# Side-chain swaps in a nanobody against an FCB-group RNA-binding protein

## The starting design

The starting design was a 115-residue nanobody (VHH) set against a largely helical face of an RNA-binding protein from the FCB group, possibly a single domain of that protein.

Target: MRIDKYLWCVRYYKTRNIATEACRKGHVKVNGESVKPSKAIFNQEKITIRKNQINYKLEVLDIPTNRVGAKLVDLYRKDITPAEEFEKFELLKYSKDYYRKKGAGRPTKKDRRNLDELQNE

Starting nanobody: EVQLVESGGGLVQAGESLRLSCAASGSLSSVNAMGWYRQPPGKQREGVAAIFSNGKTLYAESVKGRFAISKANAKNTVYLQMNSLRPEDTAVYYCKVQQFVDEYWGQGTQVTVSS

Co-folded model of the target and the binder:
Amino acid sequence: MRIDKYLWCVRYYKTRNIATEACRKGHVKVNGESVKPSKAIFNQEKITIRKNQINYKLEVLDIPTNRVGAKLVDLYRKDITPAEEFEKFELLKYSKDYYRKKGAGRPTKKDRRNLDELQNE
Amino acid sequence: EVQLVESGGGLVQAGESLRLSCAASGSLSSVNAMGWYRQPPGKQREGVAAIFSNGKTLYAESVKGRFAISKANAKNTVYLQMNSLRPEDTAVYYCKVQQFVDEYWGQGTQVTVSS
Repeated sequence: MRIDKYLWCVRYYKTRNIATEACRKGHVKVNGESVKPSKAIFNQEKITIRKNQINYKLEVLDIPTNRVGAKLVDLYRKDITPAEEFEKFELLKYSKDYYRKKGAGRPTKKDRRNLDELQNE
Repeated sequence: EVQLVESGGGLVQAGESLRLSCAASGSLSSVNAMGWYRQPPGKQREGVAAIFSNGKTLYAESVKGRFAISKANAKNTVYLQMNSLRPEDTAVYYCKVQQFVDEYWGQGTQVTVSS
């Protein structure tokens, strides 16, 4: 099965065209390398997908015949995304919220220093 | 499809406490993160608290030491204990669930803190 079809089948993307474009843009990698939408995918292969500033990872468990219902996707794919990816994404949002709640109106050099570039919380 | 039901909002006086709940149901698999955002009147939505699949938590600086996030894994429910409430905590509070590539949002619950 083509990787773009597979990713649509396991509900990574809402449409097959979105999955195809993600491959063309280099957001989908196998073994660290960007792949064509037509790349054949097989069981036990690991796929990295950059979407919405998160690097998702999955393992192929089985190849479906068509788009899978949401309750059944775990038969075909395993989420192996490190929790750290979600932590980093949320931390960036909270840093912006912290800055805005200081009431500066617009950022200054002092405001950027006070944010301390994602200080540990 | 995942559905989120928020509860526990209301009108309280400054210094009082509220506990928000958000129950997730539907086509659930491994949940990567659950959390709370809020939208103050006339302002952009902002992060409040999050809890991740590894048990780590994250808080906005403005709520640290006053708010506590927790979850009941068996119920797919996330809680926000809000103590020492201030008028600036007045907002619509939204639950968010991250399930792999999908984000799900609740309809929001109003929290109003009077002085």

Residues are numbered sequentially along each chain, without an antibody numbering scheme. All structures were computed, and every outcome reflects a prediction model's rating of the interface rather than a measurement.

The nanobody's CDR2 lay along the target helix bearing F86, E87, E90, L91 and Y94. Framework Y37 hydrogen-bonded to target E90, and CDR3 K96 formed a salt bridge with it. Further along CDR3, F100 and V101 reached a neighboring patch around target Y12 and Y56. This design was the first baseline, and each candidate was built from and compared with the baseline of the moment. Swaps always refer to nanobody residues.

## Q98R and V101P

In CDR3, Q98 rested on target F86, and V101 on target Y12 and Y56. The candidate ranked far worse and could not be placed with confidence. A charge beside an aromatic ring or a proline constraining the loop could each have been responsible.

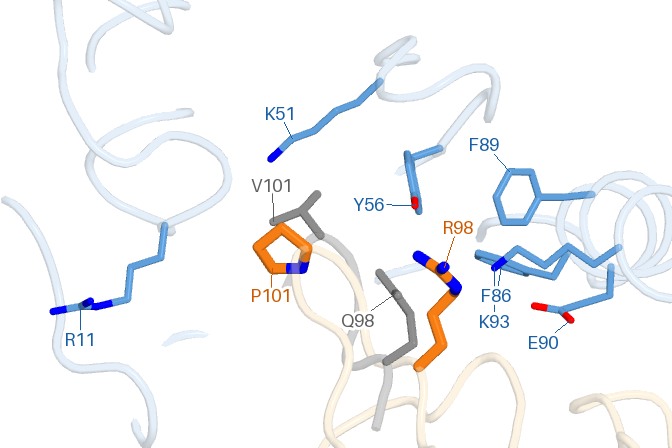
Q98R and V101P near target Y56 and F86, with old side chains gray, new ones orange and target residues blue. Each close-up shows one of several predicted models, with close polar atoms joined by dashes; the discussion ignores those that don't recur across predictions.

## F52E, L58I and F100I

In CDR2, F52 covered target F86, E87 and E90, while L58 met target E90, L91 and Y94. F100 lay among target Y12, Y56, L58, R77 and D79. Replacing all three was predicted to destabilize the complex severely, and no reliable pose emerged. Two rings were gone, and a glutamate would probably be repelled by the acidic helix.

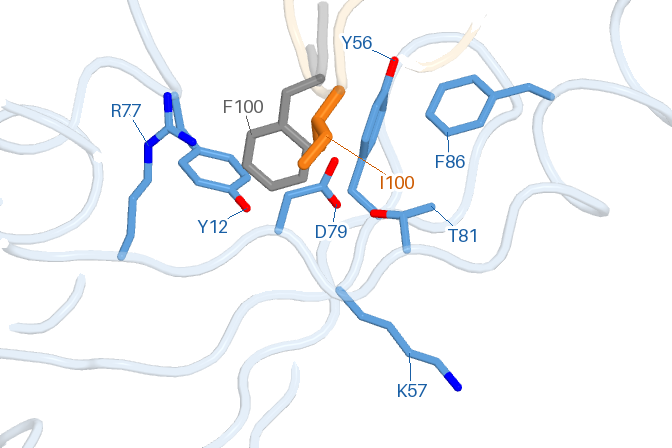
F100I near target Y12, Y56 and R77, with the variant laid onto the earlier pose.

## F52L, L58I and K96Y

These swaps altered the same CDR2 pair along with K96, the partner of target E90. The candidate scored below the baseline. In a shifted pose, L52 retained only target E87 and I58 only target Y94, while Y96 hydrogen-bonded to target E90 and packed against target K93. Thinner coverage of the helix and the lost salt bridge may have outweighed the tyrosine's contacts.

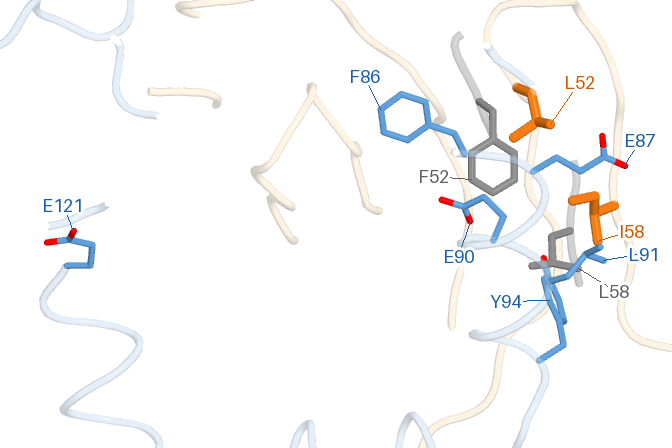
L58I and F52L beside target E87, E90 and Y94.

## L58W, Q98W and D102Q

L58 and Q98 both leaned on the target helix, whereas D102 in CDR3 had no regular partner. This candidate was expected to be a much weaker binder. Its placement was uncertain, but either tryptophan may have been too bulky.

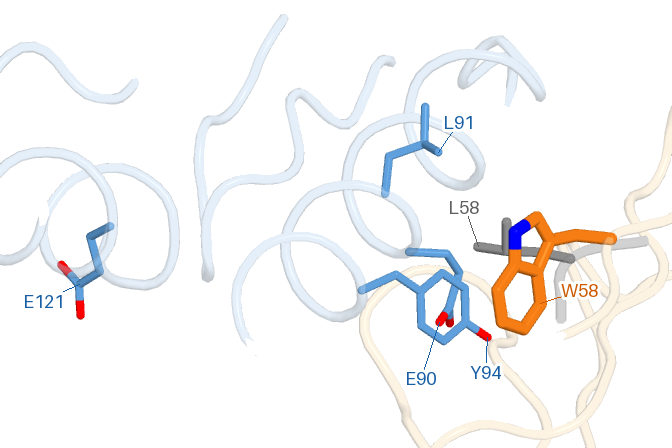
L58W beside target E90, L91 and Y94.

## S29R, F52H and V101F

S29 in CDR1 only grazed target D74, while F52 sat on the helix and V101 on the target's tyrosine pair. The combination ranked far worse, with no dependable pose. A more polar ring at 52 or crowding at 101 were possible causes.

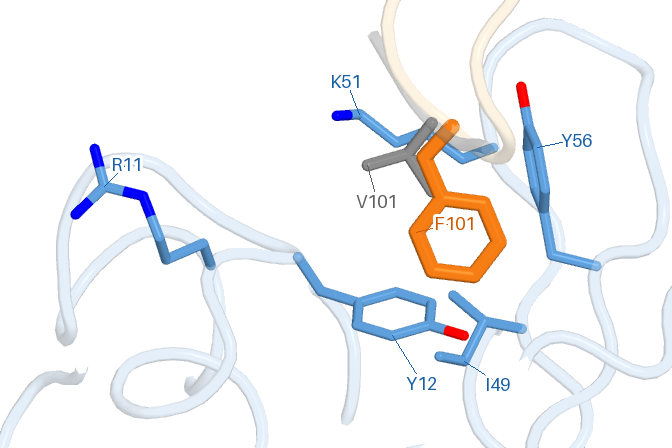
V101F near target Y12 and Y56, with the variant laid onto the earlier pose.

## A33F, K56R and Q98F

A33 in CDR1 made no consistent contact, K56 in CDR2 formed a salt bridge with target E87, and Q98 touched target F86. The swaps were predicted to boost binding greatly, and this candidate became the baseline.

The pose shifted. F33 packed against target F86, F89 and E90, F98 against target I54, F86 and F89, and R56 preserved the salt bridge. F100 gained target R11 but lost packing against target Y56 and L58, and N32 lost a hydrogen bond to target D79. The new rings probably buried hydrophobic surface that alanine and glutamine had left exposed, although no swap was tested alone.

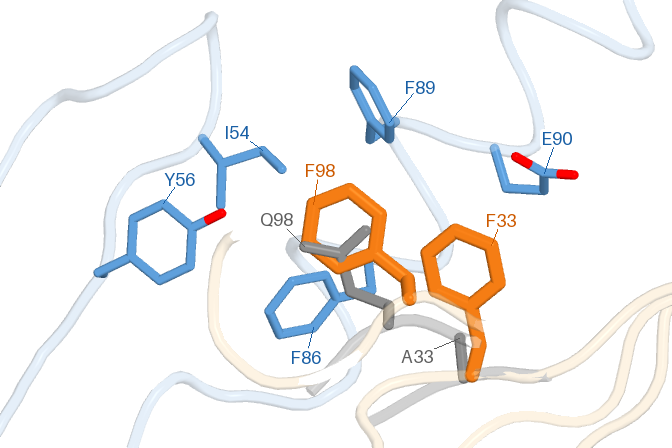
Q98F and A33F against target I54, F86 and F89.

## V31I and G55D

Neither V31 in CDR1 nor G55 in CDR2 had a lasting contact with the target. The candidate scored above the baseline and replaced it, keeping the three earlier swaps. The new side chains also made no steady contact, but framework E46 gained a salt bridge with target K101, and the G47 backbone a hydrogen bond to target D97. The contacts did not explain how the swaps produced this.

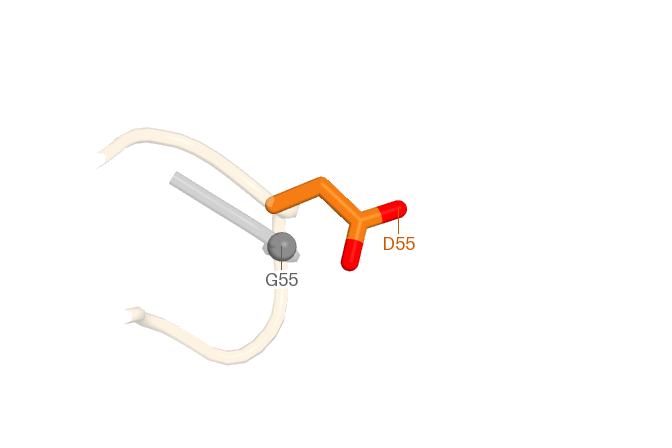
G55D, with no target residue close enough to be drawn.

## N54A and V101A

N54 in CDR2 touched target A83 and hydrogen-bonded to target E87, and V101 now met target Y12, K51 and Y56. Trimming both was predicted to diminish binding sharply. A54 lost its partners, A101 kept only the tyrosines, and the moved nanobody gave up its salt bridge to target K101. The missing hydrogen bond and reduced packing may both have mattered.

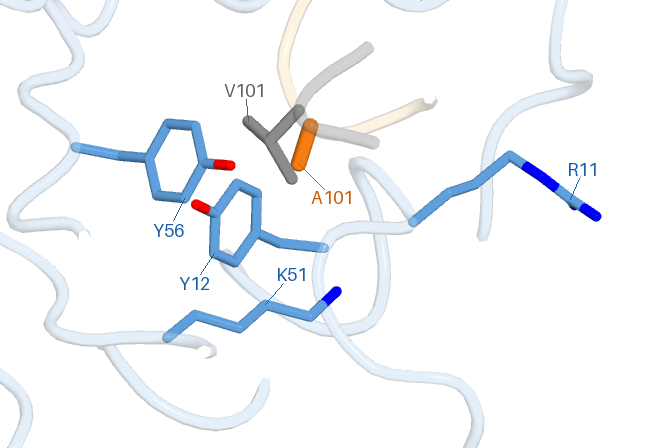
V101A near target Y12, K51 and Y56.

## N32Y and F100W

N32 in CDR1 rested on target F86. F100 packed against target R11, Y12 and R77, with a backbone hydrogen bond to target Y56. The enlarged pair ranked far worse. Y32 hydrogen-bonded to target D79, and W100 to the backbone of target R11 while also reaching target V73. However, the salt bridge to target K101 disappeared and nanobody E103 came near the like-charged target E90, which may have offset the local gains.

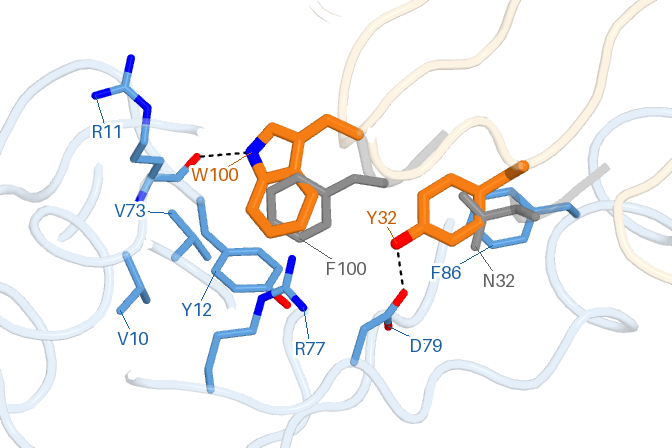
F100W and N32Y among target R11, Y12, D79 and F86.

## N32F and L58Y

Here aromatic rings replaced N32, beside target F86, and L58, which spanned target E90, L91 and Y94. The score fell far below the baseline. F32 added target D79, while Y58 hydrogen-bonded to target E87 but kept only L91 of its former partners. The pose moved and F33 left target F89, suggesting that the extra bulk disturbed the fit.

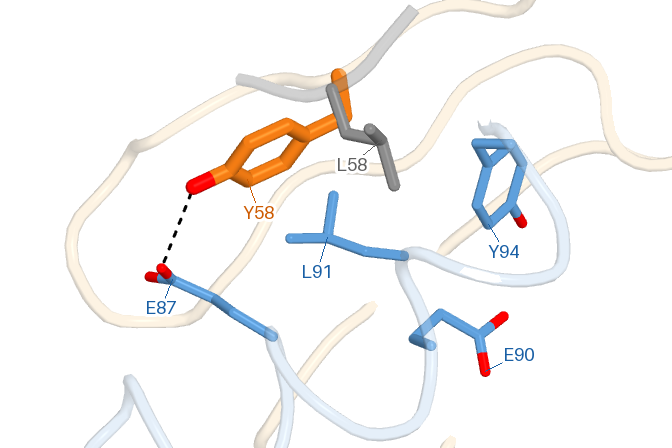
L58Y beside target E87, L91 and Y94.

## N54M and L58F

N54 supplied a hydrogen bond to target E87, and L58 sat further along the same helix. A much weaker binder was expected from this pair, and the prediction settled on no convincing pose. Methionine could not reproduce the amide's bond, and a ring may have fitted the leucine site poorly.

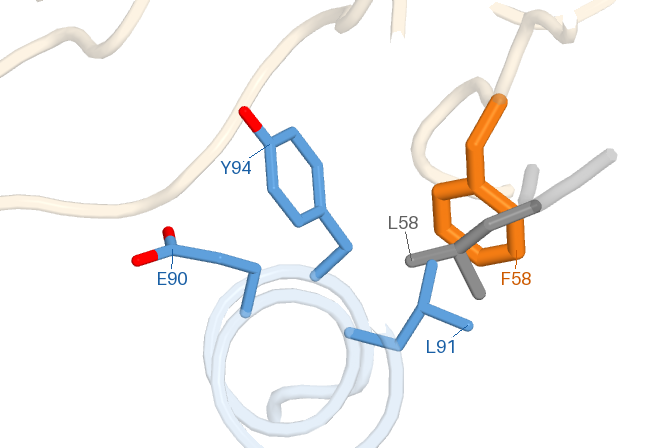
L58F beside target E90, L91 and Y94.

## Y59F, K96R and F98S

Y59 in CDR2 brushed target Y94, K96 paired with target E90, and F98 covered target I54, F86 and F89. The candidate ranked worse. F59 and R96 reproduced the old contacts, but S98 scarcely reached target F86, and in the shifted pose F33 lost target F89. Removing the ring at 98 was the likeliest cause.

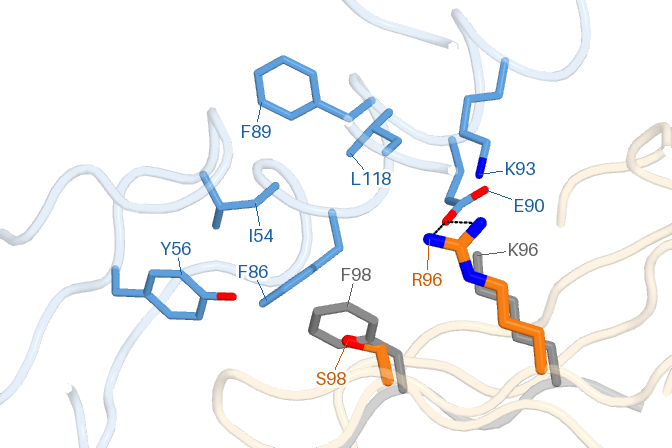
K96R and F98S near target F86, F89 and E90.

## N54I, Y59V and E103M

N54 bonded to target E87, Y59 lay at the edge of target Y94, and E103 in CDR3 formed a salt bridge with target K93. These swaps were predicted to destabilize the complex markedly. I54 only skimmed target A83 and E87, V59 and M103 found no steady partners, and F33 slid off target F86. Hydrophobic side chains apparently could not replace the polar links.

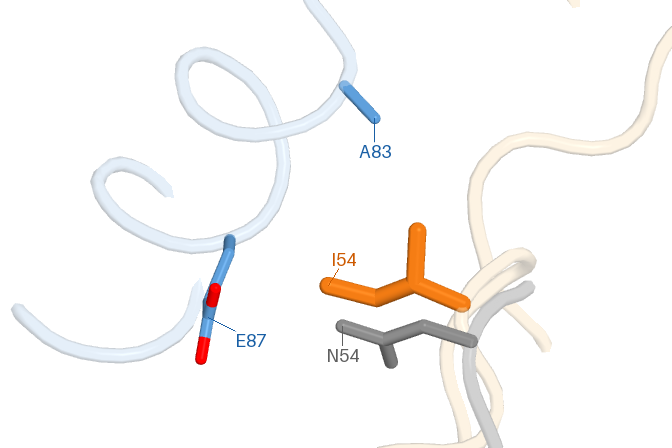
N54I near target A83 and E87, with the old binder laid onto the new pose.

## F52V and E103L

F52 spanned target F86, E87 and E90, and E103 paired with target K93. The candidate scored far below the baseline. As the pose shifted, V52 kept target F86 and E87 but lost E90, and L103 merely grazed target N52. Valine was probably too short, and leucine offered no charge to the lysine.

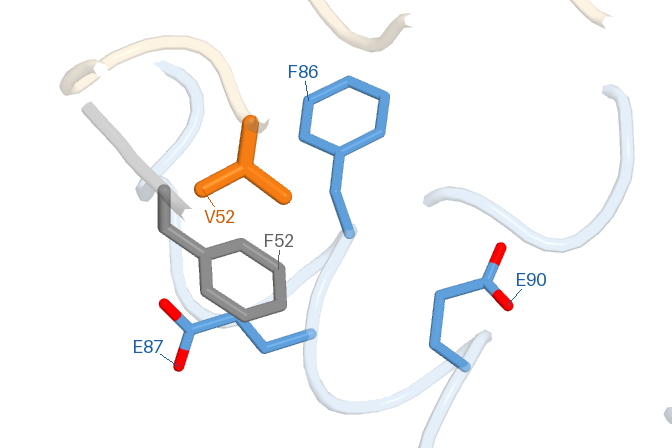
F52V against target F86, E87 and E90.

## F52L, R56G and Y59Q

Within CDR2, F52 and R56 both engaged target E87, while Y59 lightly touched target Y94. Predicted binding was greatly diminished. The nanobody moved, leaving L52 on target A83 and both G56 and Q59 without stable contacts. New hydrogen bonds from CDR1 to target D74 and D79 seemingly did not compensate for the lost ring and salt bridge.

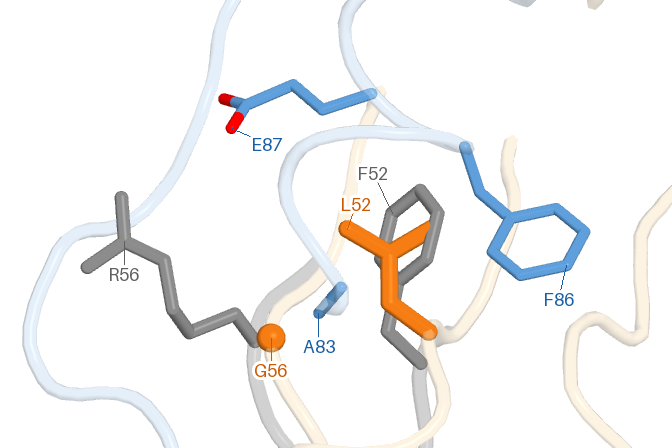
F52L and R56G near target A83, F86 and E87, with the old binder laid onto the new pose.

## F33K and R56N

F33 lay across target F86, F89 and E90, and R56 paired with target E87. The result ranked far worse. In an altered pose, K33 formed a salt bridge with target E90 and N56 hydrogen-bonded to target E87. The lysine no longer covered the target's phenylalanines and the asparagine lacked a charge, so both were probably poorer partners.

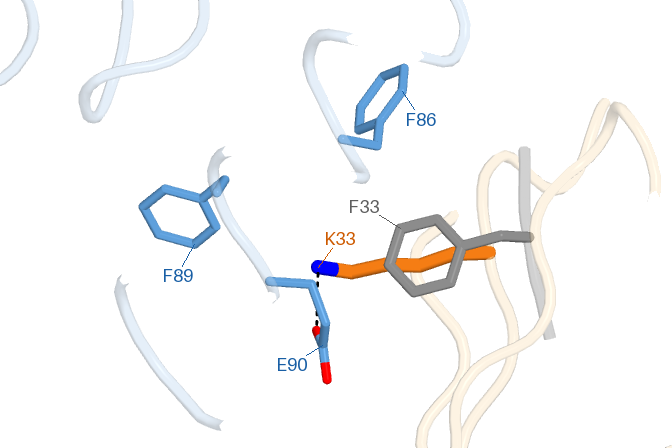
F33K beside target F86, F89 and E90.

## S27T, F33R and R56L

S27 in CDR1 made glancing contact with target K71, F33 covered the target's phenylalanine pair, and R56 bridged to target E87. This candidate was expected to be a far weaker binder and had no trustworthy pose. Putting charge at a hydrophobic site while removing it from a salt bridge plausibly mismatched both.

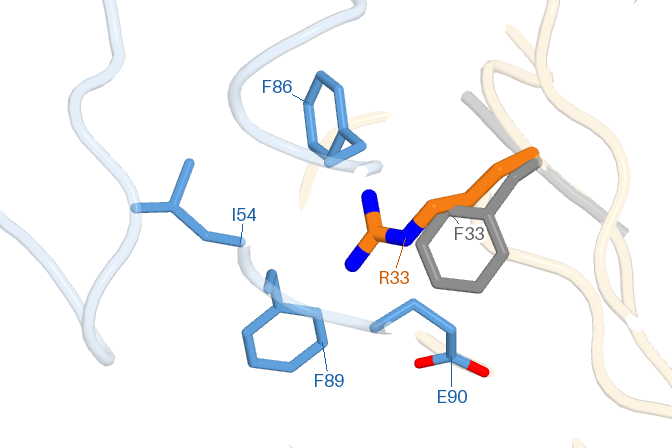
F33R near target F86, F89 and E90, with the variant laid onto the earlier pose.

## The final design

The best design carried V31I, A33F, G55D, K56R and Q98F. It ranked far better than the start and had a confidently predicted interface.

Final nanobody: EVQLVESGGGLVQAGESLRLSCAASGSLSSINFMGWYRQPPGKQREGVAAIFSNDRTLYAESVKGRFAISKANAKNTVYLQMNSLRPEDTAVYYCKVFQFVDEYWGQGTQVTVSS

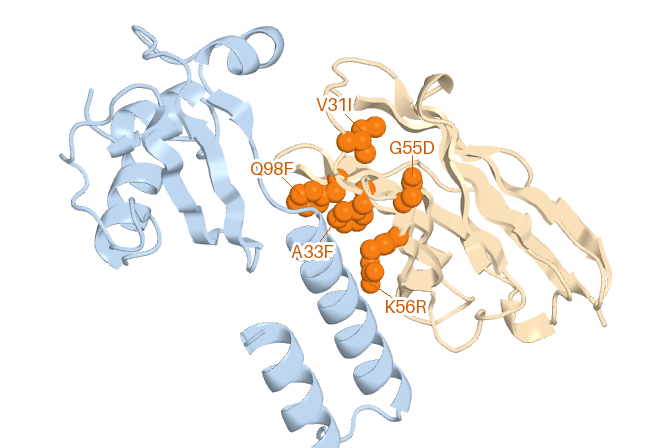
The final complex, with the target pale blue, the nanobody pale orange and the changed side chains as orange spheres.

## What the predictions favor

The predictions favored hydrophobic cover on the target helix, flanked by matched polar groups. Phenylalanines at nanobody positions 33 and 98 covered target F86 and F89, with F52 alongside and L58 over target L91 and Y94. F100 and V101 held the patch around target Y12.

Target E87 was best served by N54 and a positive side chain at 56, target E90 by Y37 and a positive side chain at 96, and target K93 by E103. Framework E46 added a salt bridge to target K101. I31 and D55 were favored as a pair, for unclear reasons.

The changes to avoid were charge at 33 or 98, smaller or more polar residues at 52, rings at 32 or 58, resizing at 100 or 101, and loss of the polar groups at 54, 56 and 103. Every candidate combined swaps, so these single-position preferences remain inferences.